# Nanobody substitutions against a Kribbella peptidase C39-like protein

The target is a peptidase C39-like domain-containing protein from Kribbella.

Target sequence: MSAVMFPVGHYNGVLPSAIGAPNHVVRVGMAHHRLTAAEFTAWMLAHGLGDAAGEPWTSRQIVRQGNELGLDDIAEDLTELAGRGLVVPIDAADPDIADLAGSYQLHGLMIGLGDTAERPGHHRIGLPETGTVAVLDPDSYELWRWARTTPSLWASCTLRAALTSTTDRVDDPITAVGGVLRDVRNLVAQGCGYLDVVR

Starting nanobody, numbered sequentially like the target: QVQLVESGGGLVQAGGSLRLSCAASGSTLTIYGMGWYRQAPGKQREVVATSLLDEIIKYADSVKGRFTISRDNDKNTVDLQMNNLKPEDTADYYCRAIVFFPGLRRRAYWGQGTQVTVSS

Predicted starting complex, target first:
């Protein structure tokens, strides 16, 4: 089972470079990383291009997308970005998944614009001046909605397991890991959130 | 909401030149990259040239030294200057753009294509 790739950090725009083309800035925790155009391209591809929703977004798929752009070095760029903590491979079946999911937190982007009448339980996310960016299913909306108060992805799994338990016992958070990772993958691809390191 | 319109295709004799142009239209566009692709009859679509972030330019080996890609960010256009054309360059040529939308959304768009025929 291949690990799913996640980009890490919040895009802070472009800064001039004293000796060349401007750098793209990504913040991870308190660190600001300057990325060249090639590094930024690989980081952007790690988010998805909006047409692979529901598919596992593995390093192989990212490399394939880079090849479609004529880029031959994406695998090397991903390895470099991983060493800098700007992308992370996460496998839901990893024996240490609780520690790994405990190392990252989802941060929500955009605001809620209300439910849709045509699809009950689905929620619009976007900005008032630009309108709806995404329509989230109930599970993704709850994940997005509570992201600020769940200090890690493991805490997100704990909350989901508690909220969806069908018995008088709370299910182990491990039971929610696959679903939470899938929903985070989709939120990131739609621009509704980003992952950061836990403080 | 983004439309890509190709122009400049046509019939040309081997050794000749053509310039393809692609214009992206839509409100409030931030274009990350644009590129040219081609599909010959009975073949898979292949990348010809790409221009990303005004800094990264890539060419297929089969066109290096003969084709030049250029962008005009003020007009949101990408051009492909094709020199020393060969019959094997005959194909439908498609423009592709990767666009940033508000909210950090990323979408790729394709044009409808323009036909290039190179006669021997």
């Amino acid at each position: 089972m291949s690990a799913v790739m996640f980009p890490v950090g919040h895009y802070n725009g472009v800064l001039p470079s004293a000796i060349g083309a401007p750098n793209h800035v990504v913040r991870v925790g308190m660190a600001h990383h300057r990325l060249t155009a090639a590094e930024f391209t690989a980081w952007m591809l790690a988010h998805g291009l909006g047409d692979a929703a529901g598919e596992p977004w593995t390093s192989r798929q990212i490399v394939r997308q880079g090849n479609e752009l004529g880029l031959d070095d994406i695998a090397e760029d991903l390895t470099e970005l991983a060493g800098r903590g700007l992308v992370v491979p996460i496998d839901a079946a990893d024996p240490d998944i609780a520690d790994l999911a405990g190392s990252y937190q989802l941060h929500g982007l955009m605001i809620g614009l209300g439910d849709t009448a045509e699809r009950p339980g689905h929620h619009r996310i976007g900005l008032p001046e630009t309108g709806t960016v995404a329509v989230l299913d109930p599970d993704s909306y709850e994940l997005w909605r509570w992201a600020r108060t769940t200090p890690s992805l493991w805490a997100s799994c704990t909350l989901r397991a508690a909220l969806t338990s069908t018995t008088d016992r709370v299910d182990d958070p491990i039971t929610a890991v696959g679903g939470v990772l899938r929903d985070v993958r989709n939120l990131v691809a739609q621009g509704c959130g980003y992952l950061d390191v836990v403080r | 909401q983004v439309q890509l319109v190709e122009s400049g295709g046509g019939l040309v004799q081997a050794g000749g030149s053509l310039r393809l142009s692609c214009a992206a239209s839509g409100s409030t566009l931030t274009i990350y990259g644009m590129g040219w692709y081609r599909q010959a009859p009975g073949k898979q679509r292949e990348v010809v040239a790409t221009s990303l972030l005004d800094e990264i330019i890539k060419y297929a080996d089969s066109v290096k030294g003969r084709f030049t890609i250029s962008r005009d960010n003020d007009k949101n256009t990408v051009d492909l200057q094709m020199n020393n054309l060969k019959p094997e360059d005959t194909a439908d040529y498609y423009c592709r753009a990767i666009v940033f939308f508000p909210g950090l959304r990323r979408r790729a768009y394709w044009g409808q294509g323009t036909q290039v025929t190179v006669s021997s």

All structures and outcomes here come from computer modelling and have not been checked by experiment.

## Round 1: E55D

With E55D in the binder's CDR2, computed binding goes down. E55 rests against target A21 and A37, whereas the variant cannot be placed reliably on the target. Aspartate keeps the charge but is one methylene shorter, so the lost reach may matter. The starting design remains the parent, the best design so far.

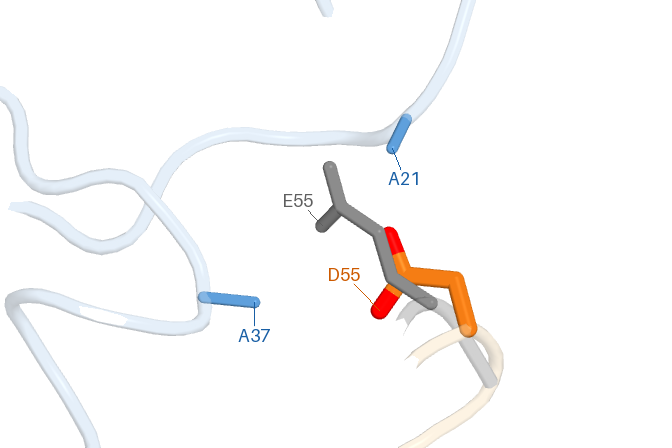
E55D near target A21 and A37, with the old side chain in gray, the new one in orange and target residues in blue. Dashes in these pictures mark polar contacts in a single prediction; the description keeps to bonds found in a majority of the models.

## Round 2: Y32N

Y32N, in CDR1, is predicted to bind more tightly. The tyrosine lies against target F40 and T41 and hydrogen-bonds to T41, while the asparagine makes no lasting contact. Binder P102 gains target M44, but binder Y37 loses its packing on target E68, R96 its salt bridge to E68, and R105 its packing on target V133.

These mostly lost contacts do not explain the gain, though removing the ring may let CDR3 settle differently. Y32N becomes the parent.

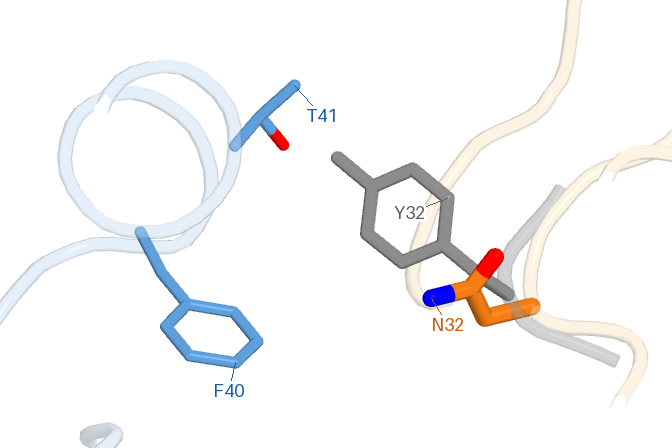
Y32N beside target F40 and T41.

## Round 3: E55L/I98M/P102V

Predicted affinity falls sharply with E55L/I98M/P102V. In the parent, E55 touches target A21 and A37, I98 meets L69, and P102 sits against Y11, W43 and M44. The variant's pose is too uncertain to assign new contacts. It loses a charge, a branched side chain and proline's backbone restraint together, and any of these could be responsible. None of the substitutions is kept.

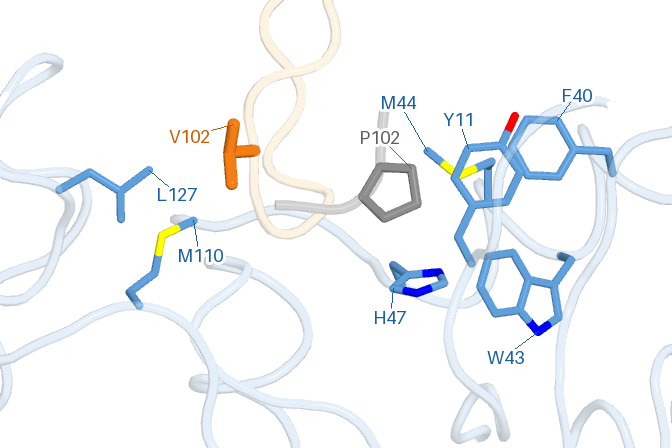
P102V with target Y11, F40, W43, M44 and H47, the variant overlaid on the parent's pose.

## Round 4: F101A/G103R/R106M

The CDR3 variant F101A/G103R/R106M scores below the parent. F101 packs against target M44, a contact alanine does not maintain. R103 reaches target M110, which glycine only grazes, and M106 adds target M44 and L45 to the arginine's contact with L49. The pose moves: binder L104 gains target Y11 and W43, R105 gains Q190, and P102 leaves M44.

Losing the aromatic ring may outweigh the new contacts, but the substitutions cannot be judged separately. The parent stays.

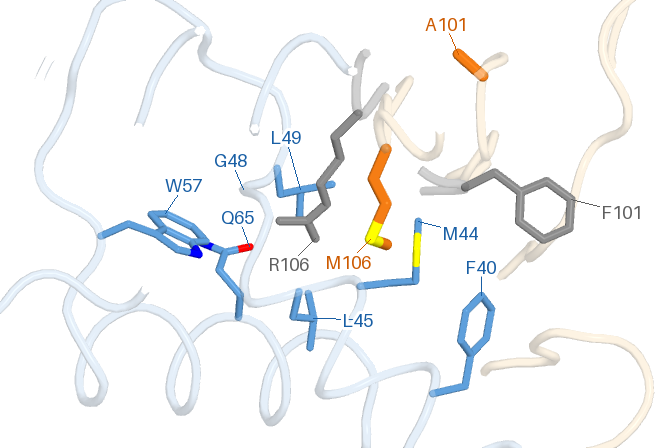
R106M and F101A among target F40, M44, L45, G48 and L49.

## Round 5: L104F

L104F leaves computed binding about the same. The leucine has no stable partner, and the larger phenylalanine reaches target M110 and L127. Although the chemistry matches, this nonpolar contact brings no evident benefit, and the substitution is not retained here.

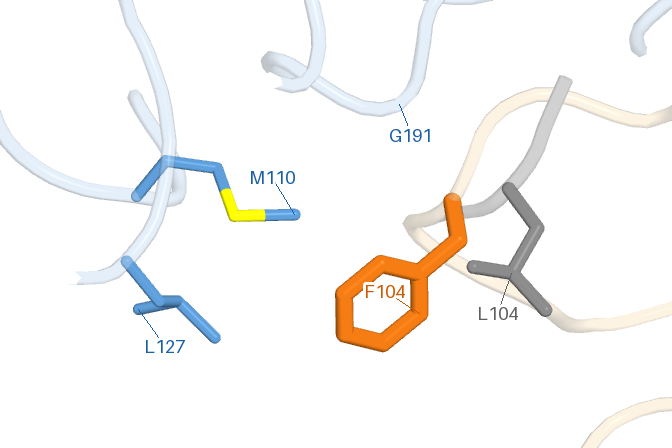
L104F near target M110, L127 and G191.

## Round 6: R105N

For R105N, the predicted effect is roughly neutral. The arginine hydrogen-bonds to the backbone of target V133, while asparagine simply rests against that residue. Binder Y37 regains its packing on target E68, and binder V47 loses target G70. The charge and hydrogen bond at 105 thus appear dispensable. The parent is unchanged.

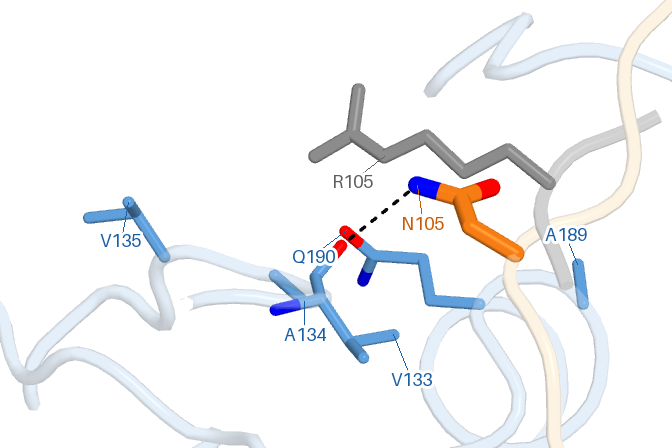
R105N beside target V133, A189 and Q190.

## Round 7: I98T/P102T/L104V

I98T/P102T/L104V is predicted to bind more weakly. The parent uses I98 against target L69 and P102 against Y11, W43 and M44, while L104 has no regular partner. No dependable pose emerges for the variant. Threonine brings a hydroxyl to both nonpolar sites, which plausibly suits them poorly. As in round 3, however, I98 and P102 change together, so their roles remain entangled. The variant is set aside.

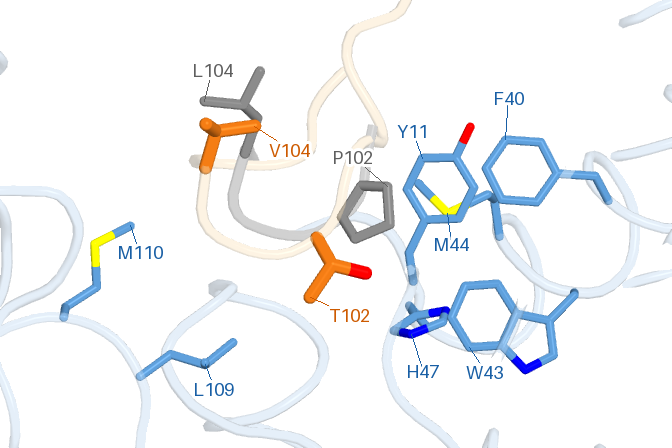
P102T and L104V with target Y11, F40, W43, M44 and H47.

## Round 8: F100Y

F100Y has a strongly negative predicted effect. F100 fits against target T41 and M44, and with tyrosine the model finds no convincing arrangement of the complex. The only difference is a hydroxyl, which may lack room or a hydrogen-bond partner to replace the water it sheds. F100 stays.

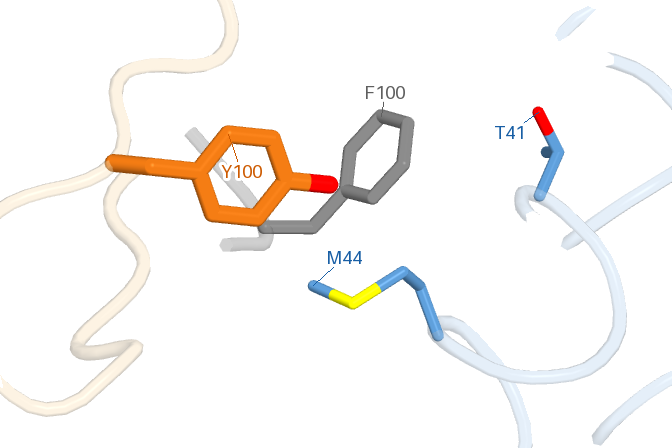
F100Y at target T41 and M44, the variant overlaid on the parent's pose.

## Round 9: L104F/R105N/R106L

Computed binding goes up with L104F/R105N/R106L. The pose shifts, and F104 settles among target Y11, F40, W43 and H47, where the leucine had no steady contact. Position 105 trades its hydrogen bond to target V133 for packing on Q190. L106 keeps the contact with target L49 and adds a backbone-to-backbone hydrogen bond with G50, while binder P102 loses target M44.

L104F and R105N are each about neutral alone, so the gain comes from R106L or from the combination. The phenylalanine now has aromatic neighbours, unlike in round 5, suggesting that its value depends on how the loop sits. This variant becomes the parent.

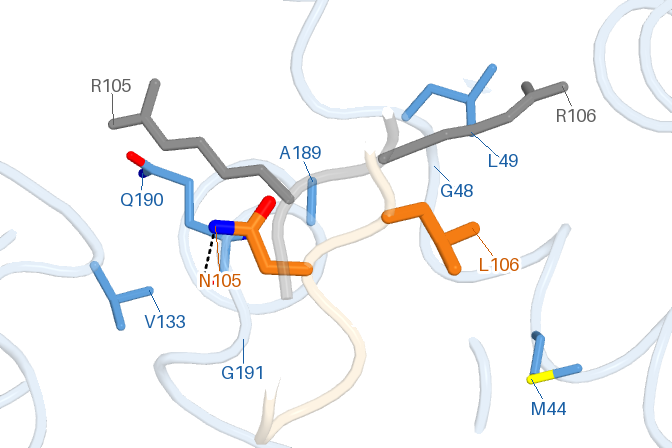
R106L and R105N near target L49, V133 and Q190.

## Round 10: I56L/G103L/L106M

I56L/G103L/L106M raises predicted affinity by a wide margin. In CDR2, L56 touches target A37 and A38 just as isoleucine does. In CDR3, L103 packs against target V133 and G191, replacing glycine's glancing contacts. M106 retains target L49 and the G50 bond, reaches L45 and L69, and adds a backbone hydrogen bond to G48. Binder F100 also gains target L45, F101 gains M44, and N105 gains G50.

Fuller nonpolar packing is a likely explanation, with flexible methionine fitting among the target's leucines. Still, no substitution is isolated, and M106 also appears in the lower-scoring variant of round 4. All are carried forward.

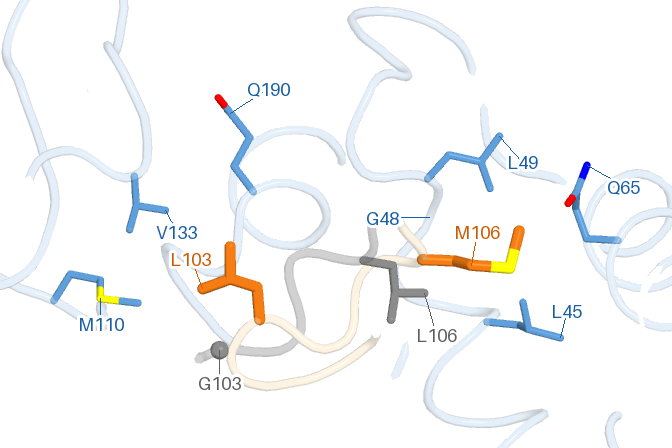
L106M and G103L with target L45, G48, L49, M110 and V133.

## Round 11: N105S

N105S scores above the parent. Both residues hydrogen-bond to the backbone of target A189, but serine packs against H47, L49 and A189, whereas asparagine lies against G50. Binder F100 also recovers target T41. The smaller side chain probably lets the loop nestle closer while preserving the bond. This design is the new parent.

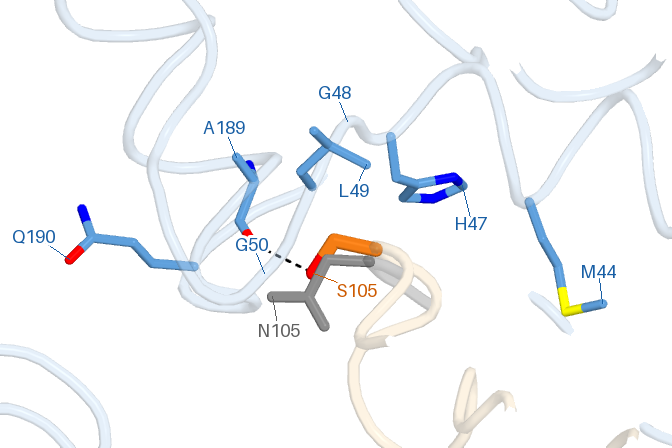
N105S among target H47, L49, G50 and A189.

## Round 12: F101P/L103I/S105N

With F101P/L103I/S105N, computed binding drops steeply. Proline keeps none of F101's packing on target Y11, F40 and M44. I103 meets target M110 in place of V133 and G191, and N105 holds A189 but loses H47 and L49. Binder F104 gains target V133 and M106 gains M44, but F104 loses Y11, F100 loses L45, and L53 loses M44.

S105N reverses the previous gain, and removing the ring at 101 probably adds to the cost, echoing round 4. The parent stays.

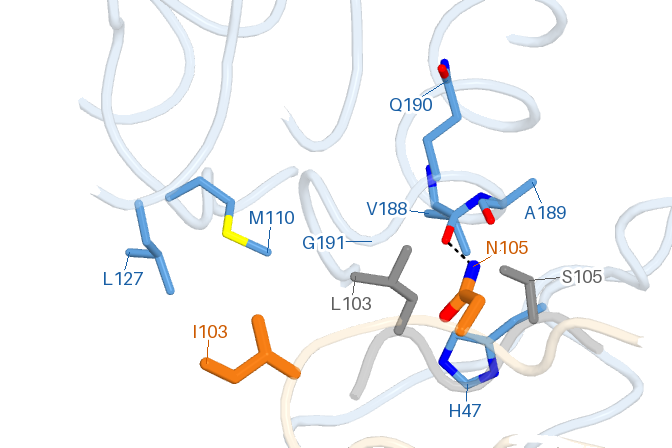
S105N and L103I near target H47, M110, A189 and G191.

## Round 13: S105Q

S105Q is predicted to bind much more weakly. Glutamine lies against target G50 and Q190, giving up serine's packing and its hydrogen bond to A189. Binder L103 gains target M110, but F100 loses T41 and L45, and L53 loses M44. Together with round 11, this suggests that the present loop arrangement has little room at 105, although the earlier one accommodated arginine. Serine is retained.

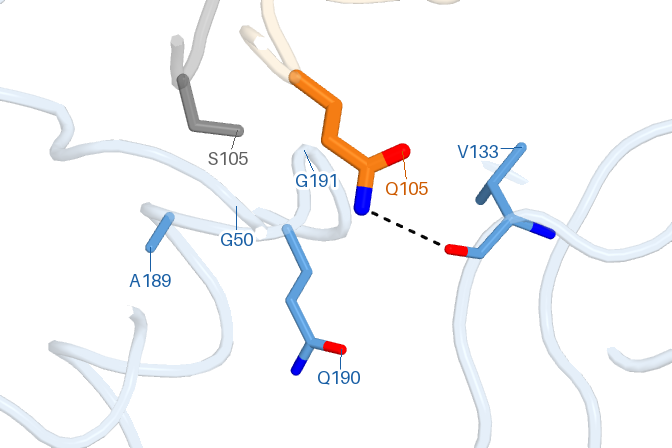
S105Q near target G50, A189 and Q190, the parent overlaid on the variant's pose.

## Round 14: M106E

Predicted affinity falls a long way with M106E. The backbone bonds to target G48 and G50 survive, as does the L49 contact, and glutamate even hydrogen-bonds to Q65. However, methionine's packing on target L45 and L69 disappears, and binder F100 loses target T41. The new bond probably cannot repay the lost packing and the cost of placing a charge beside leucines. M106 stays.

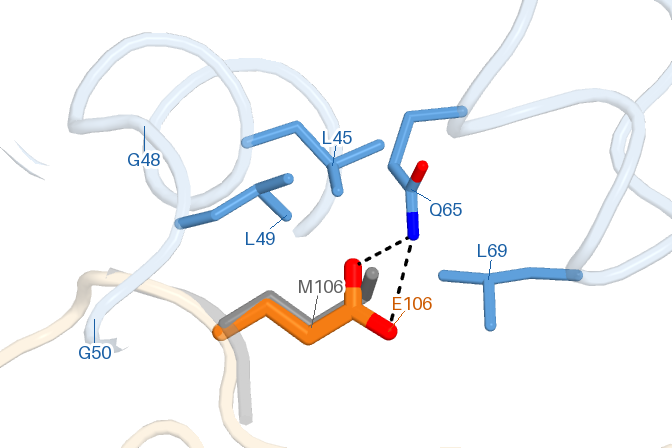
M106E among target L45, G48, L49, G50, Q65 and L69.

## Round 15: A108I

A108I, in CDR3, scores far below the parent. Alanine has no persistent target contact, while isoleucine reaches L49. Binder F100 gains target H47, L103 gains M110 and S105 gains Q190, but F100 leaves T41 and L45, and L53 leaves M44. Those same losses occur in round 13, suggesting that extra bulk displaces the loop. The substitution is dropped.

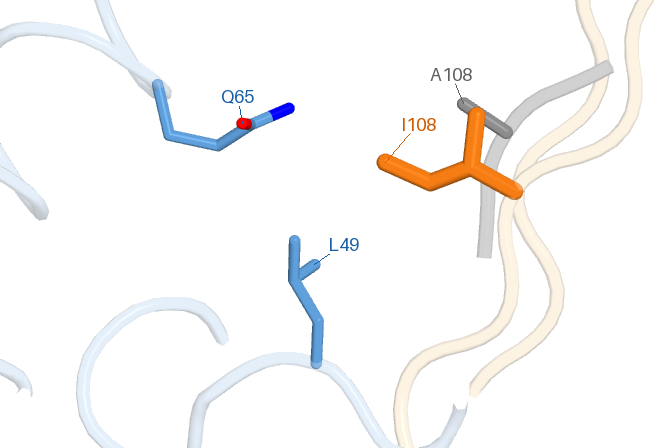
A108I beside target L49 and Q65.

## What the predictions favor

The best design is that of round 11, carrying Y32N/I56L/G103L/L104F/R105S/R106M. Its computed binding is far above the starting design's, and its interface is modelled with confidence.

Final nanobody: QVQLVESGGGLVQAGGSLRLSCAASGSTLTINGMGWYRQAPGKQREVVATSLLDELIKYADSVKGRFTISRDNDKNTVDLQMNNLKPEDTADYYCRAIVFFPLFSMRAYWGQGTQVTVSS

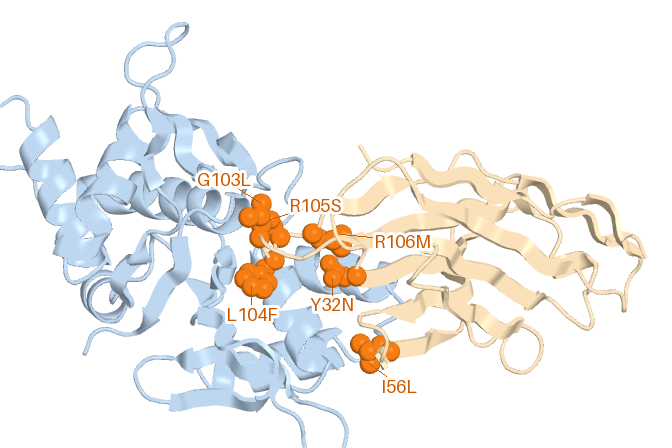
The final complex, with the target in pale blue, the binder in pale orange and side chains that differ from the start as orange spheres.

The predictions favor a largely nonpolar CDR3. Phenylalanines at binder positions 100, 101 and 104 surround target M44, with F100 reaching T41 and L45 and the other two meeting Y11 and F40. Leucine at 103 covers target V133 and G191. Position 105 favors a small polar residue that bonds to the A189 backbone, and 106 a flexible nonpolar one against L45, L49 and L69, with its backbone bonded to G48 and G50.

Around this core, binder L53, E55 and L56 meet target A37, while T50, L52 and I98 meet L69. Binder Y37 and R96 hold target E68 through a backbone hydrogen bond and a salt bridge. Asparagine is preferred to tyrosine at binder position 32, despite making no steady contact.

The modelling argues against aspartate at 55, a hydroxyl on the ring at 100, a negative charge at 106, and added bulk at 105 or 108. Less certainly, since these change only in combinations, it favors keeping I98, F101 and P102.